A nanobody against dihydrofolate reductase

An aspartate in a loop of dihydrofolate reductase from Gammaproteobacteria draws two salt bridges and a hydrogen bond from the starting nanobody. Around it lie further acidic residues, an arginine and some nonpolar surface. All structures and binding effects described here are computed and await experimental confirmation.

The target sequence is MSIALIYARSRNYCIGVDGDLPWRLPAEFAFFKQTTLGSAVIMGRKSYEDHNSELPDRLNIVVTRQPDYTPVPGVRVADSLVAALALARDQGKPVFVIGGVGLFREAMPLADTVFETIVEADIEGDTFVDAFDFSGWGSERVLQHDVDAKHRYAFTAYRHSRPTSHSSKSR

The starting binder sequence is QVQLQESGGGLVQPGGSLRLSCAASGSSVSLYRVGWYRQAPGKQRELVAAISRSGSTRYADSVKGRFTISRDNAKNTVYLQMNSLKPEDTAVYYCTAYKTYEPDEYWGQGTQVTVSS

Structure prediction before any mutation:
Amino acid sequence: MSIALIYARSRNYCIGVDGDLPWRLPAEFAFFKQTTLGSAVIMGRKSYEDHNSELPDRLNIVVTRQPDYTPVPGVRVADSLVAALALARDQGKPVFVIGGVGLFREAMPLADTVFETIVEADIEGDTFVDAFDFSGWGSERVLQHDVDAKHRYAFTAYRHSRPTSHSSKSR
Amino acid sequence: QVQLQESGGGLVQPGGSLRLSCAASGSSVSLYRVGWYRQAPGKQRELVAAISRSGSTRYADSVKGRFTISRDNAKNTVYLQMNSLKPEDTAVYYCTAYKTYEPDEYWGQGTQVTVSS
């Protein structure tokens, strides 16, 4: 089972302001959708309530300790990241952790892959993702987009792949 | 698919007030984040205010304290109350509906607001 993080951040690591994204970048949203389709998407309760509680064609799992939490039909609830991962495994789904900050932090040690979009902006916001260390990871640029009529900021998306714990060439 | 129709624009003197409405049809507005953008002639479109599904709000610095966004899901409508209007607020105002992780973005046709001394 693969476990990935996916997020978009500014140069100064901002991912949010006042419960919203600091930007609207249609091409970055298309990349997010294309990358996560058919997977399990794991999110915190705040992300579910402020983002996309109804991401179609994906197994949606909300992590919360609130008792009797009742999201819309079709959305699953788990009381921990470990429980959410077990649900995804039972359904044979690869995993994307899509936020928030606490879940990114908790999932980072388990992740095989991180999809990191860097938006070319410095943002005065209130929500920041950690500056994760990708030293020794394989990094590949997977999308680049310039400023245009629909994109106030340019951005670059990377796929960071964790090295194997044994650096042998065996497969 | 949601369709959006703005109304409530017009001509107003500086210091005056207007209330813009964004009526949704074809889908419930409760499924969407909704924003108001404005575009003056020769300028780039800019965010004015946004409201989440849960009612959290966000404002451009230039309108904080003067404008208020609100939603009435029972009427399938989002409002922008604009007070203490200035000539600099003159623009076409658009409402838009979107979901954060979806590329689709729905726009109304716009309503003109003119603030003239």

Numbering is sequential along each chain, without an antibody scheme. The aspartate is target Asp20, held by binder Arg33 in CDR1, Arg58 in CDR2 and Tyr98 in CDR3. Each step alters the binder and is compared with the reference, the best design so far, which is replaced only by an improvement.

The first step changes threonine 100 to isoleucine and proline 103 to aspartate, both in CDR3, and predicted target engagement is greatly reduced. In the reference, Thr100 rests on target Leu21 and His51, and Pro103 on target Phe29 and Ala30. The variant has no reliable pose, so either the lost hydroxyl or the charge introduced beside nonpolar residues could be responsible.

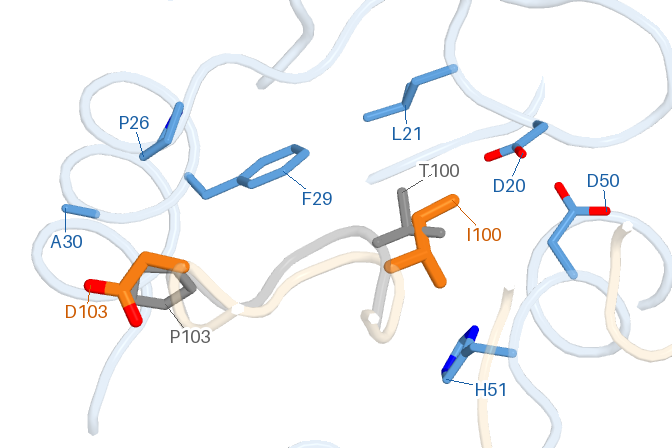
Threonine 100 to isoleucine and proline 103 to aspartate near target Leu21, Phe29 and His51, with old side chains gray, new ones orange and target residues blue. These views use one predicted model apiece and draw its polar contacts as dashes; the discussion ignores those that don't recur across predictions.

With leucine 31 changed to valine in CDR1 and proline 103 to isoleucine, predicted affinity falls sharply. Leu31 has no stable contact to lose, and isoleucine is nonpolar like proline, yet the model cannot place the variant with confidence. Loop shape may matter more than hydrophobicity here.

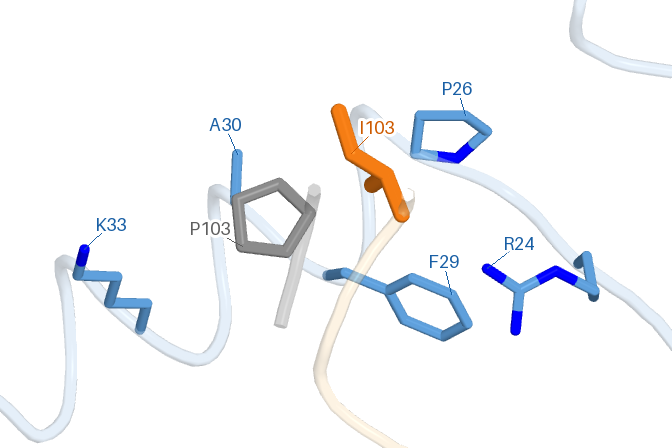
Proline 103 to isoleucine beside target Phe29 and Ala30.

Given lysine 99 to proline and proline 103 to valine, modelled binding drops steeply. Lys99 only grazes target Arg24, but moving a proline within CDR3 could reshape its backbone. Again no dependable pose emerges.

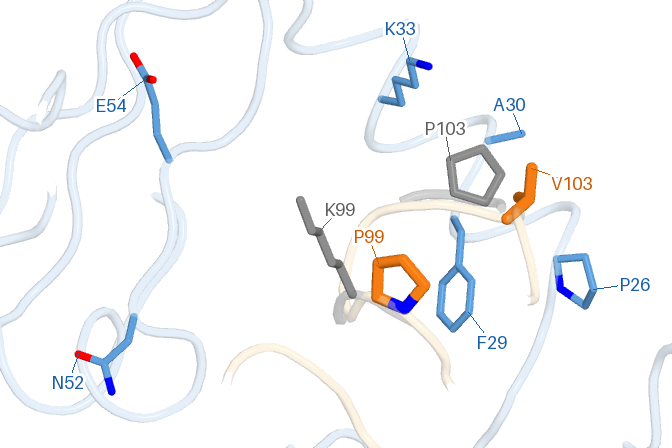
Lysine 99 to proline and proline 103 to valine, with target Phe29, Ala30 and Glu54.

The variant changing both tyrosine 98 and threonine 100 to isoleucine is predicted to bind far worse. Tyr98 hydrogen-bonds to target Asp20 and lies against target Arg24. Isoleucine has no polar group to offer this charged patch, a plausible cause, although the pose is too uncertain to inspect.

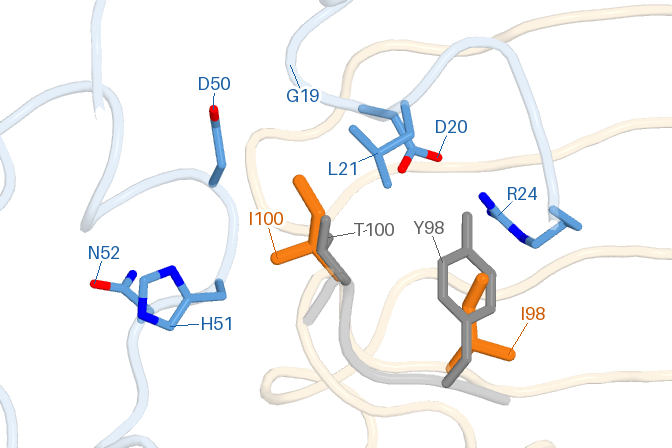
Tyrosine 98 and threonine 100 to isoleucine, with target Asp20, Arg24 and His51.

Computed affinity following arginine 53 to threonine in CDR2 and glutamate 105 to tyrosine in CDR3 turns out lower. Binder position 53 stays marginal, while a salt bridge from position 105 to target Arg24 gives way to simple packing. Binder Arg58 also loses contacts with target Val17 and Leu21.

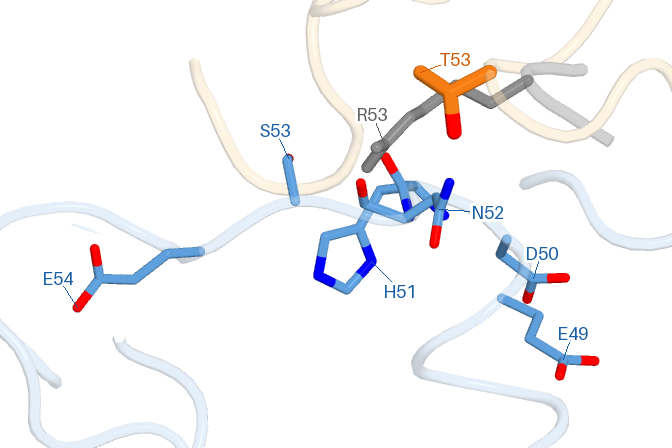
Arginine 53 to threonine beside target Glu49, Asp50 and His51.

Taken together, arginine 58 to valine and threonine 100 to proline appear to disfavor binding in the model. Valine cannot reproduce the bonds from binder Arg58 to target Asp20 and the Leu21 backbone, and proline removes a hydroxyl and a backbone donor. The variant's placement is uncertain.

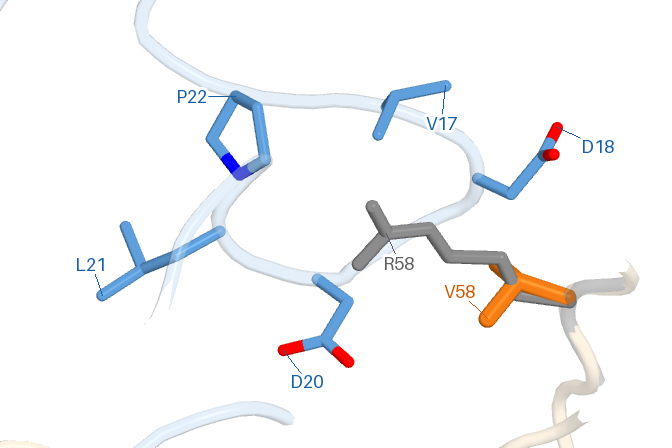
Arginine 58 to valine, laid onto the earlier pose, with target Asp18, Asp20 and Leu21.

On changing arginine 53 to alanine and glutamate 105 to glutamine, predicted engagement improves, and both changes enter the reference. Alanine replaces a long side chain that made little contact, while glutamine keeps a polar link to target Arg24 as a hydrogen bond. Although binder Arg58 loses its bond to target Leu21, binder Ser54 gains packing on target Glu49, Pro103 on target Pro26, and the Thr100 backbone bonds to target Arg24. The loops may simply settle more closely.

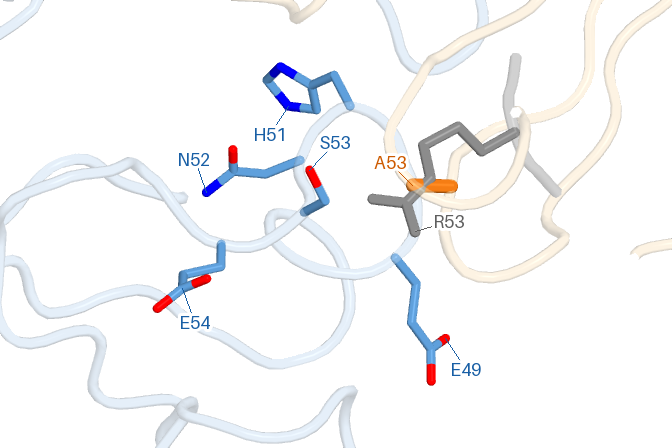
Arginine 53 to alanine, with target Glu49, His51 and Asn52.

When leucine 31 becomes phenylalanine and tyrosine 98 becomes arginine, predicted affinity falls. Like the leucine, Phe31 only brushes target Ser53. Arg98 forms a salt bridge with target Asp20 but brings its positive charge close to target Arg24, which also loses its bond to the binder's Thr100 backbone.

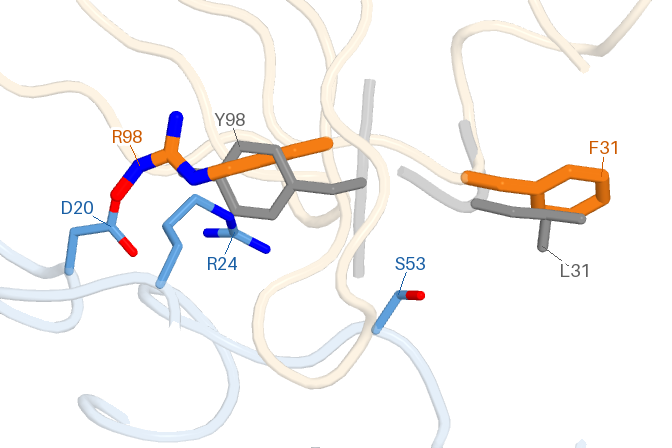
Leucine 31 to phenylalanine and tyrosine 98 to arginine, with target Asp20, Arg24 and Ser53.

Given tyrosine 98 to arginine and threonine 100 to serine, modelled binding drops markedly. Arg98 again meets both the attraction of target Asp20 and the likely repulsion of target Arg24. Ser100 bonds to target His51 but lacks the threonine's contacts with target Leu21 and Arg24.

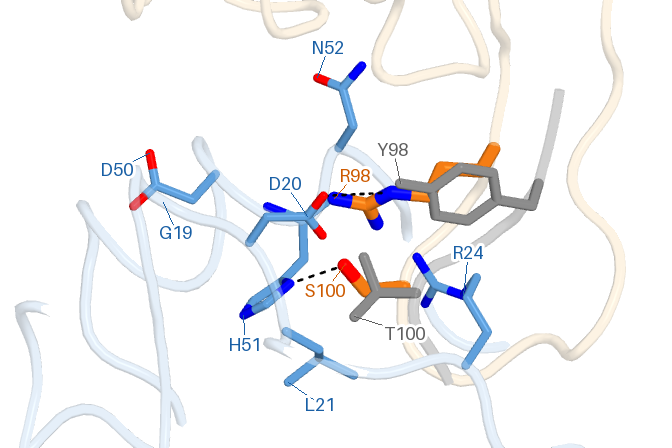
Tyrosine 98 to arginine and threonine 100 to serine, with target Asp20, Leu21, Arg24 and His51.

The variant with serine 56 to alanine in CDR2 and proline 103 to alanine is predicted to bind about as well, and the reference stands. A faint contact from Ser56 to target Asp50 disappears, and Ala103 keeps target Pro26 while losing Phe29. Proline therefore seems dispensable here, at least when its replacement is small.

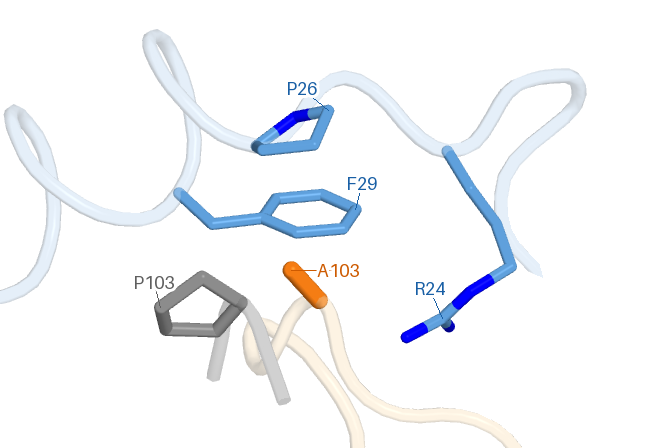
Proline 103 to alanine beside target Pro26 and Phe29.

Computed affinity following lysine 99 to glutamine and glutamate 102 to glutamine turns out lower. Both CDR3 positions keep their contacts with target Arg24, though the binder's Thr100 backbone loses its bond there. That loss also occurs harmlessly in the previous step, so the contacts leave this result unexplained.

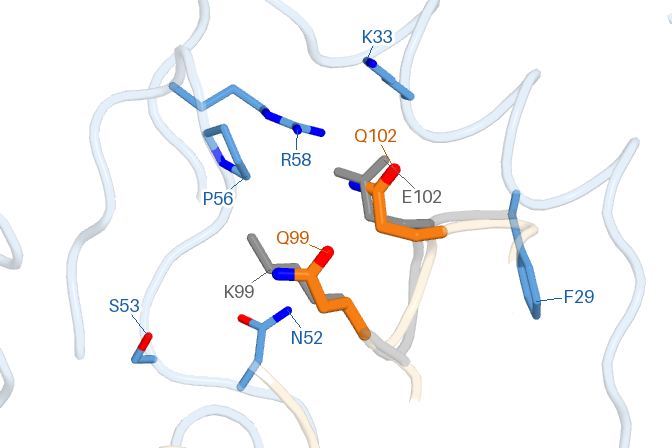
Lysine 99 and glutamate 102 to glutamine, with target Lys33, Asn52 and Arg58.

As a pair, serine 30 to arginine in CDR1 and tyrosine 98 to arginine appear to favor binding strongly in the model, and both are carried forward. The pose shifts. Arg30 reaches the backbone of target Thr70, where serine had no stable contact, and binder Leu31 now packs against target Tyr48, Glu49 and Ser53. Arg98 pairs with target Asp20 without crowding Arg24. CDR3 gives up packing on target Pro26 and Phe32. Since Arg98 appears in two earlier losses, its value probably depends on this pose.

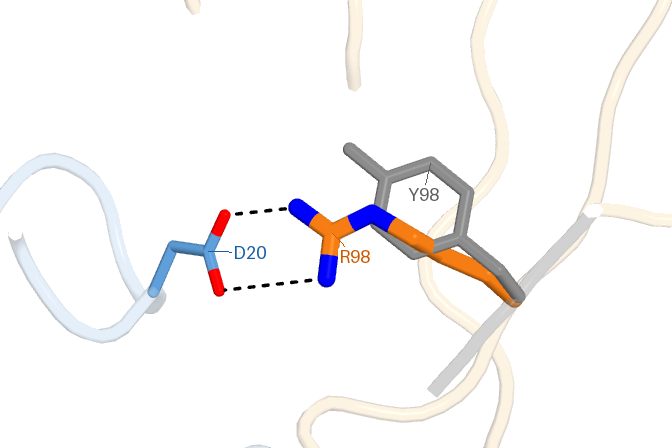
Tyrosine 98 to arginine at target Asp20, with the old binder laid onto the new pose.

With serine 54 to tyrosine in CDR2 and arginine 98 to asparagine, predicted engagement is greatly reduced. Ser54 bonds to target Asp50 through both backbone and side chain. In another shift of pose, the tyrosine instead lies on target Tyr48, Glu49 and Val72, and binder Leu31 loses its packing. Asn98 trades the salt bridge to target Asp20 for a hydrogen bond.

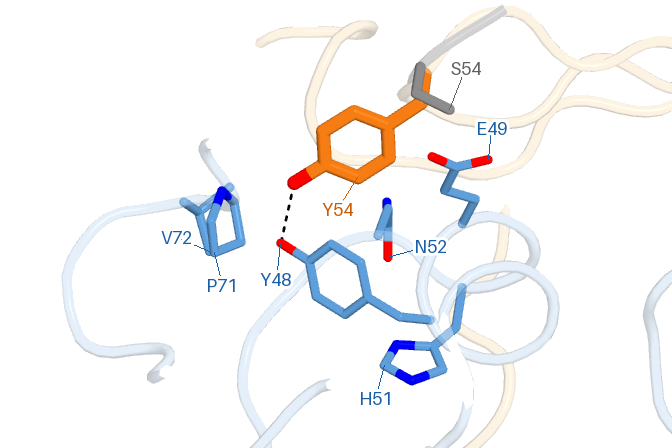
Serine 54 to tyrosine near target Tyr48, Glu49 and Val72, with the old binder laid onto the new pose.

When arginine 30 reverts to serine and arginine 58 becomes lysine, predicted affinity falls sharply. The bond to target Thr70 disappears, as does the packing of binder Leu31 on target Tyr48 and Glu49. Lys58 still rests on target Asp18, which suggests, without isolating it, that Arg30 anchors CDR1.

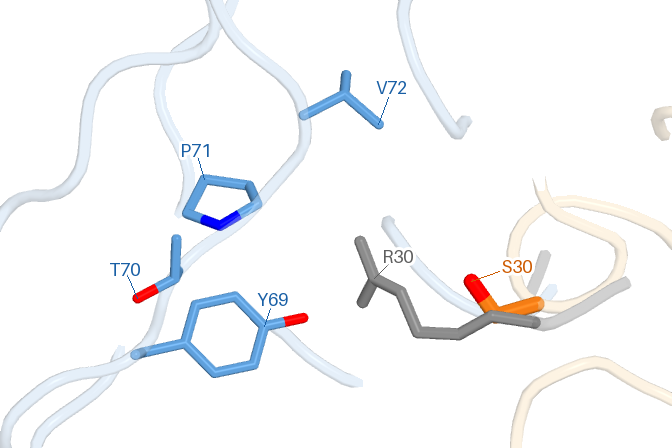
Arginine 30 to serine beside target Thr70 and Pro71.

Given serine 56 to asparagine and proline 103 to glutamine, modelled binding drops. Asn56 adds target Gly19 to the existing contact with Asp18, and position 103 stays peripheral. Binder Thr100, however, loses its hydrogen bond to target His51, which may outweigh the added packing.

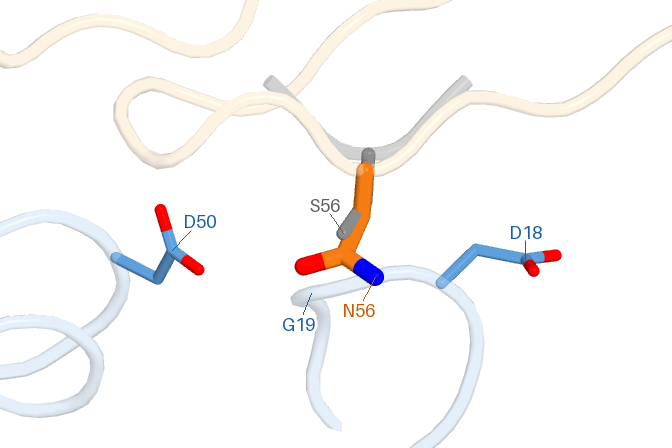
Serine 56 to asparagine beside target Asp18 and Gly19.

The variant changing both leucine 31 and threonine 100 to arginine is predicted to bind far worse. In a shifted pose, Arg31 leaves target Tyr48, Glu49 and Ser53 for Asn52 and Val72. Arg100 bonds to the target Gly19 backbone, abandoning Leu21, Asp50 and His51, and binder Ser52 also loses target Asp50. Even at an acidic site, long cationic side chains seem poor substitutes for a close fit.

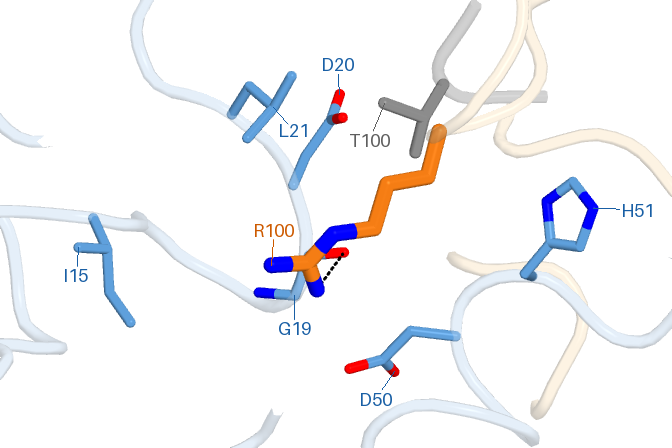
Threonine 100 to arginine, with target Gly19, Leu21, Asp50 and His51.

Computed affinity following leucine 31 to phenylalanine and threonine 100 to serine turns out higher, and both changes are kept. Phe31 retains target Tyr48, Glu49 and Ser53 and extends to Val72. Ser100 preserves the packing on target Leu21 and the bonds to His51 and the Asp50 backbone. Each change appears earlier in a losing pair, so the newer pose may be what gives the ring a surface to cover.

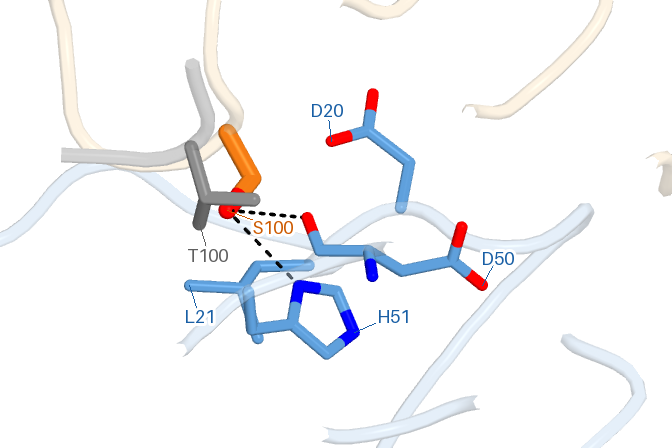
Threonine 100 to serine, with target Leu21, Asp50 and His51.

This design is the best overall, with a confidently modelled interface and far stronger predicted binding than the start. It carries Arg30, Phe31, Ala53, Arg98, Ser100 and Gln105.

The final binder sequence is QVQLQESGGGLVQPGGSLRLSCAASGSSVRFYRVGWYRQAPGKQRELVAAISASGSTRYADSVKGRFTISRDNAKNTVYLQMNSLKPEDTAVYYCTARKSYEPDQYWGQGTQVTVSS

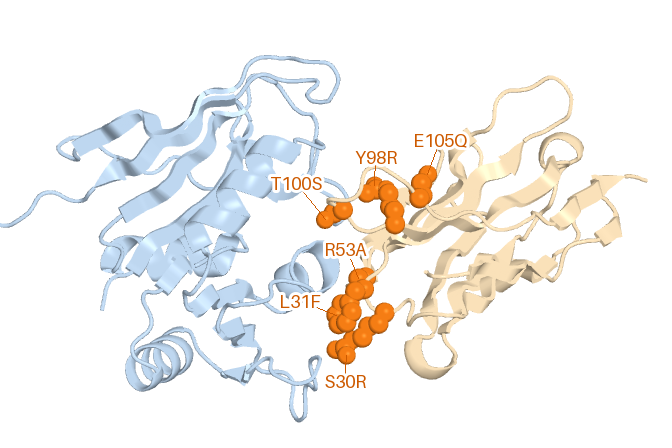
The final complex, with the target pale blue, the binder pale orange and side chains that differ from the start as orange spheres.

The predictions favor a binder that meets target Asp20 with arginines at positions 33 and 98, the latter in combination with Arg30, whose reach extends to the target Thr70 backbone. Arg98 still lies near target Arg24 in the final model, so that proximity is tolerable in this setting. Position 31 suits a large nonpolar side chain over target Tyr48, Glu49 and Val72. Target Asp50 and His51 are served by small residues: serines at binder positions 52 and 54, alanine at 53, and serine or threonine at 100. The predictions argue against bulk at 54, arginine at 31, loss of the hydroxyl at 100 or of arginine at 58, and replacements larger than alanine at 103. Because every change is tested in a pair, these preferences are inferences, and several appear to depend on the pose.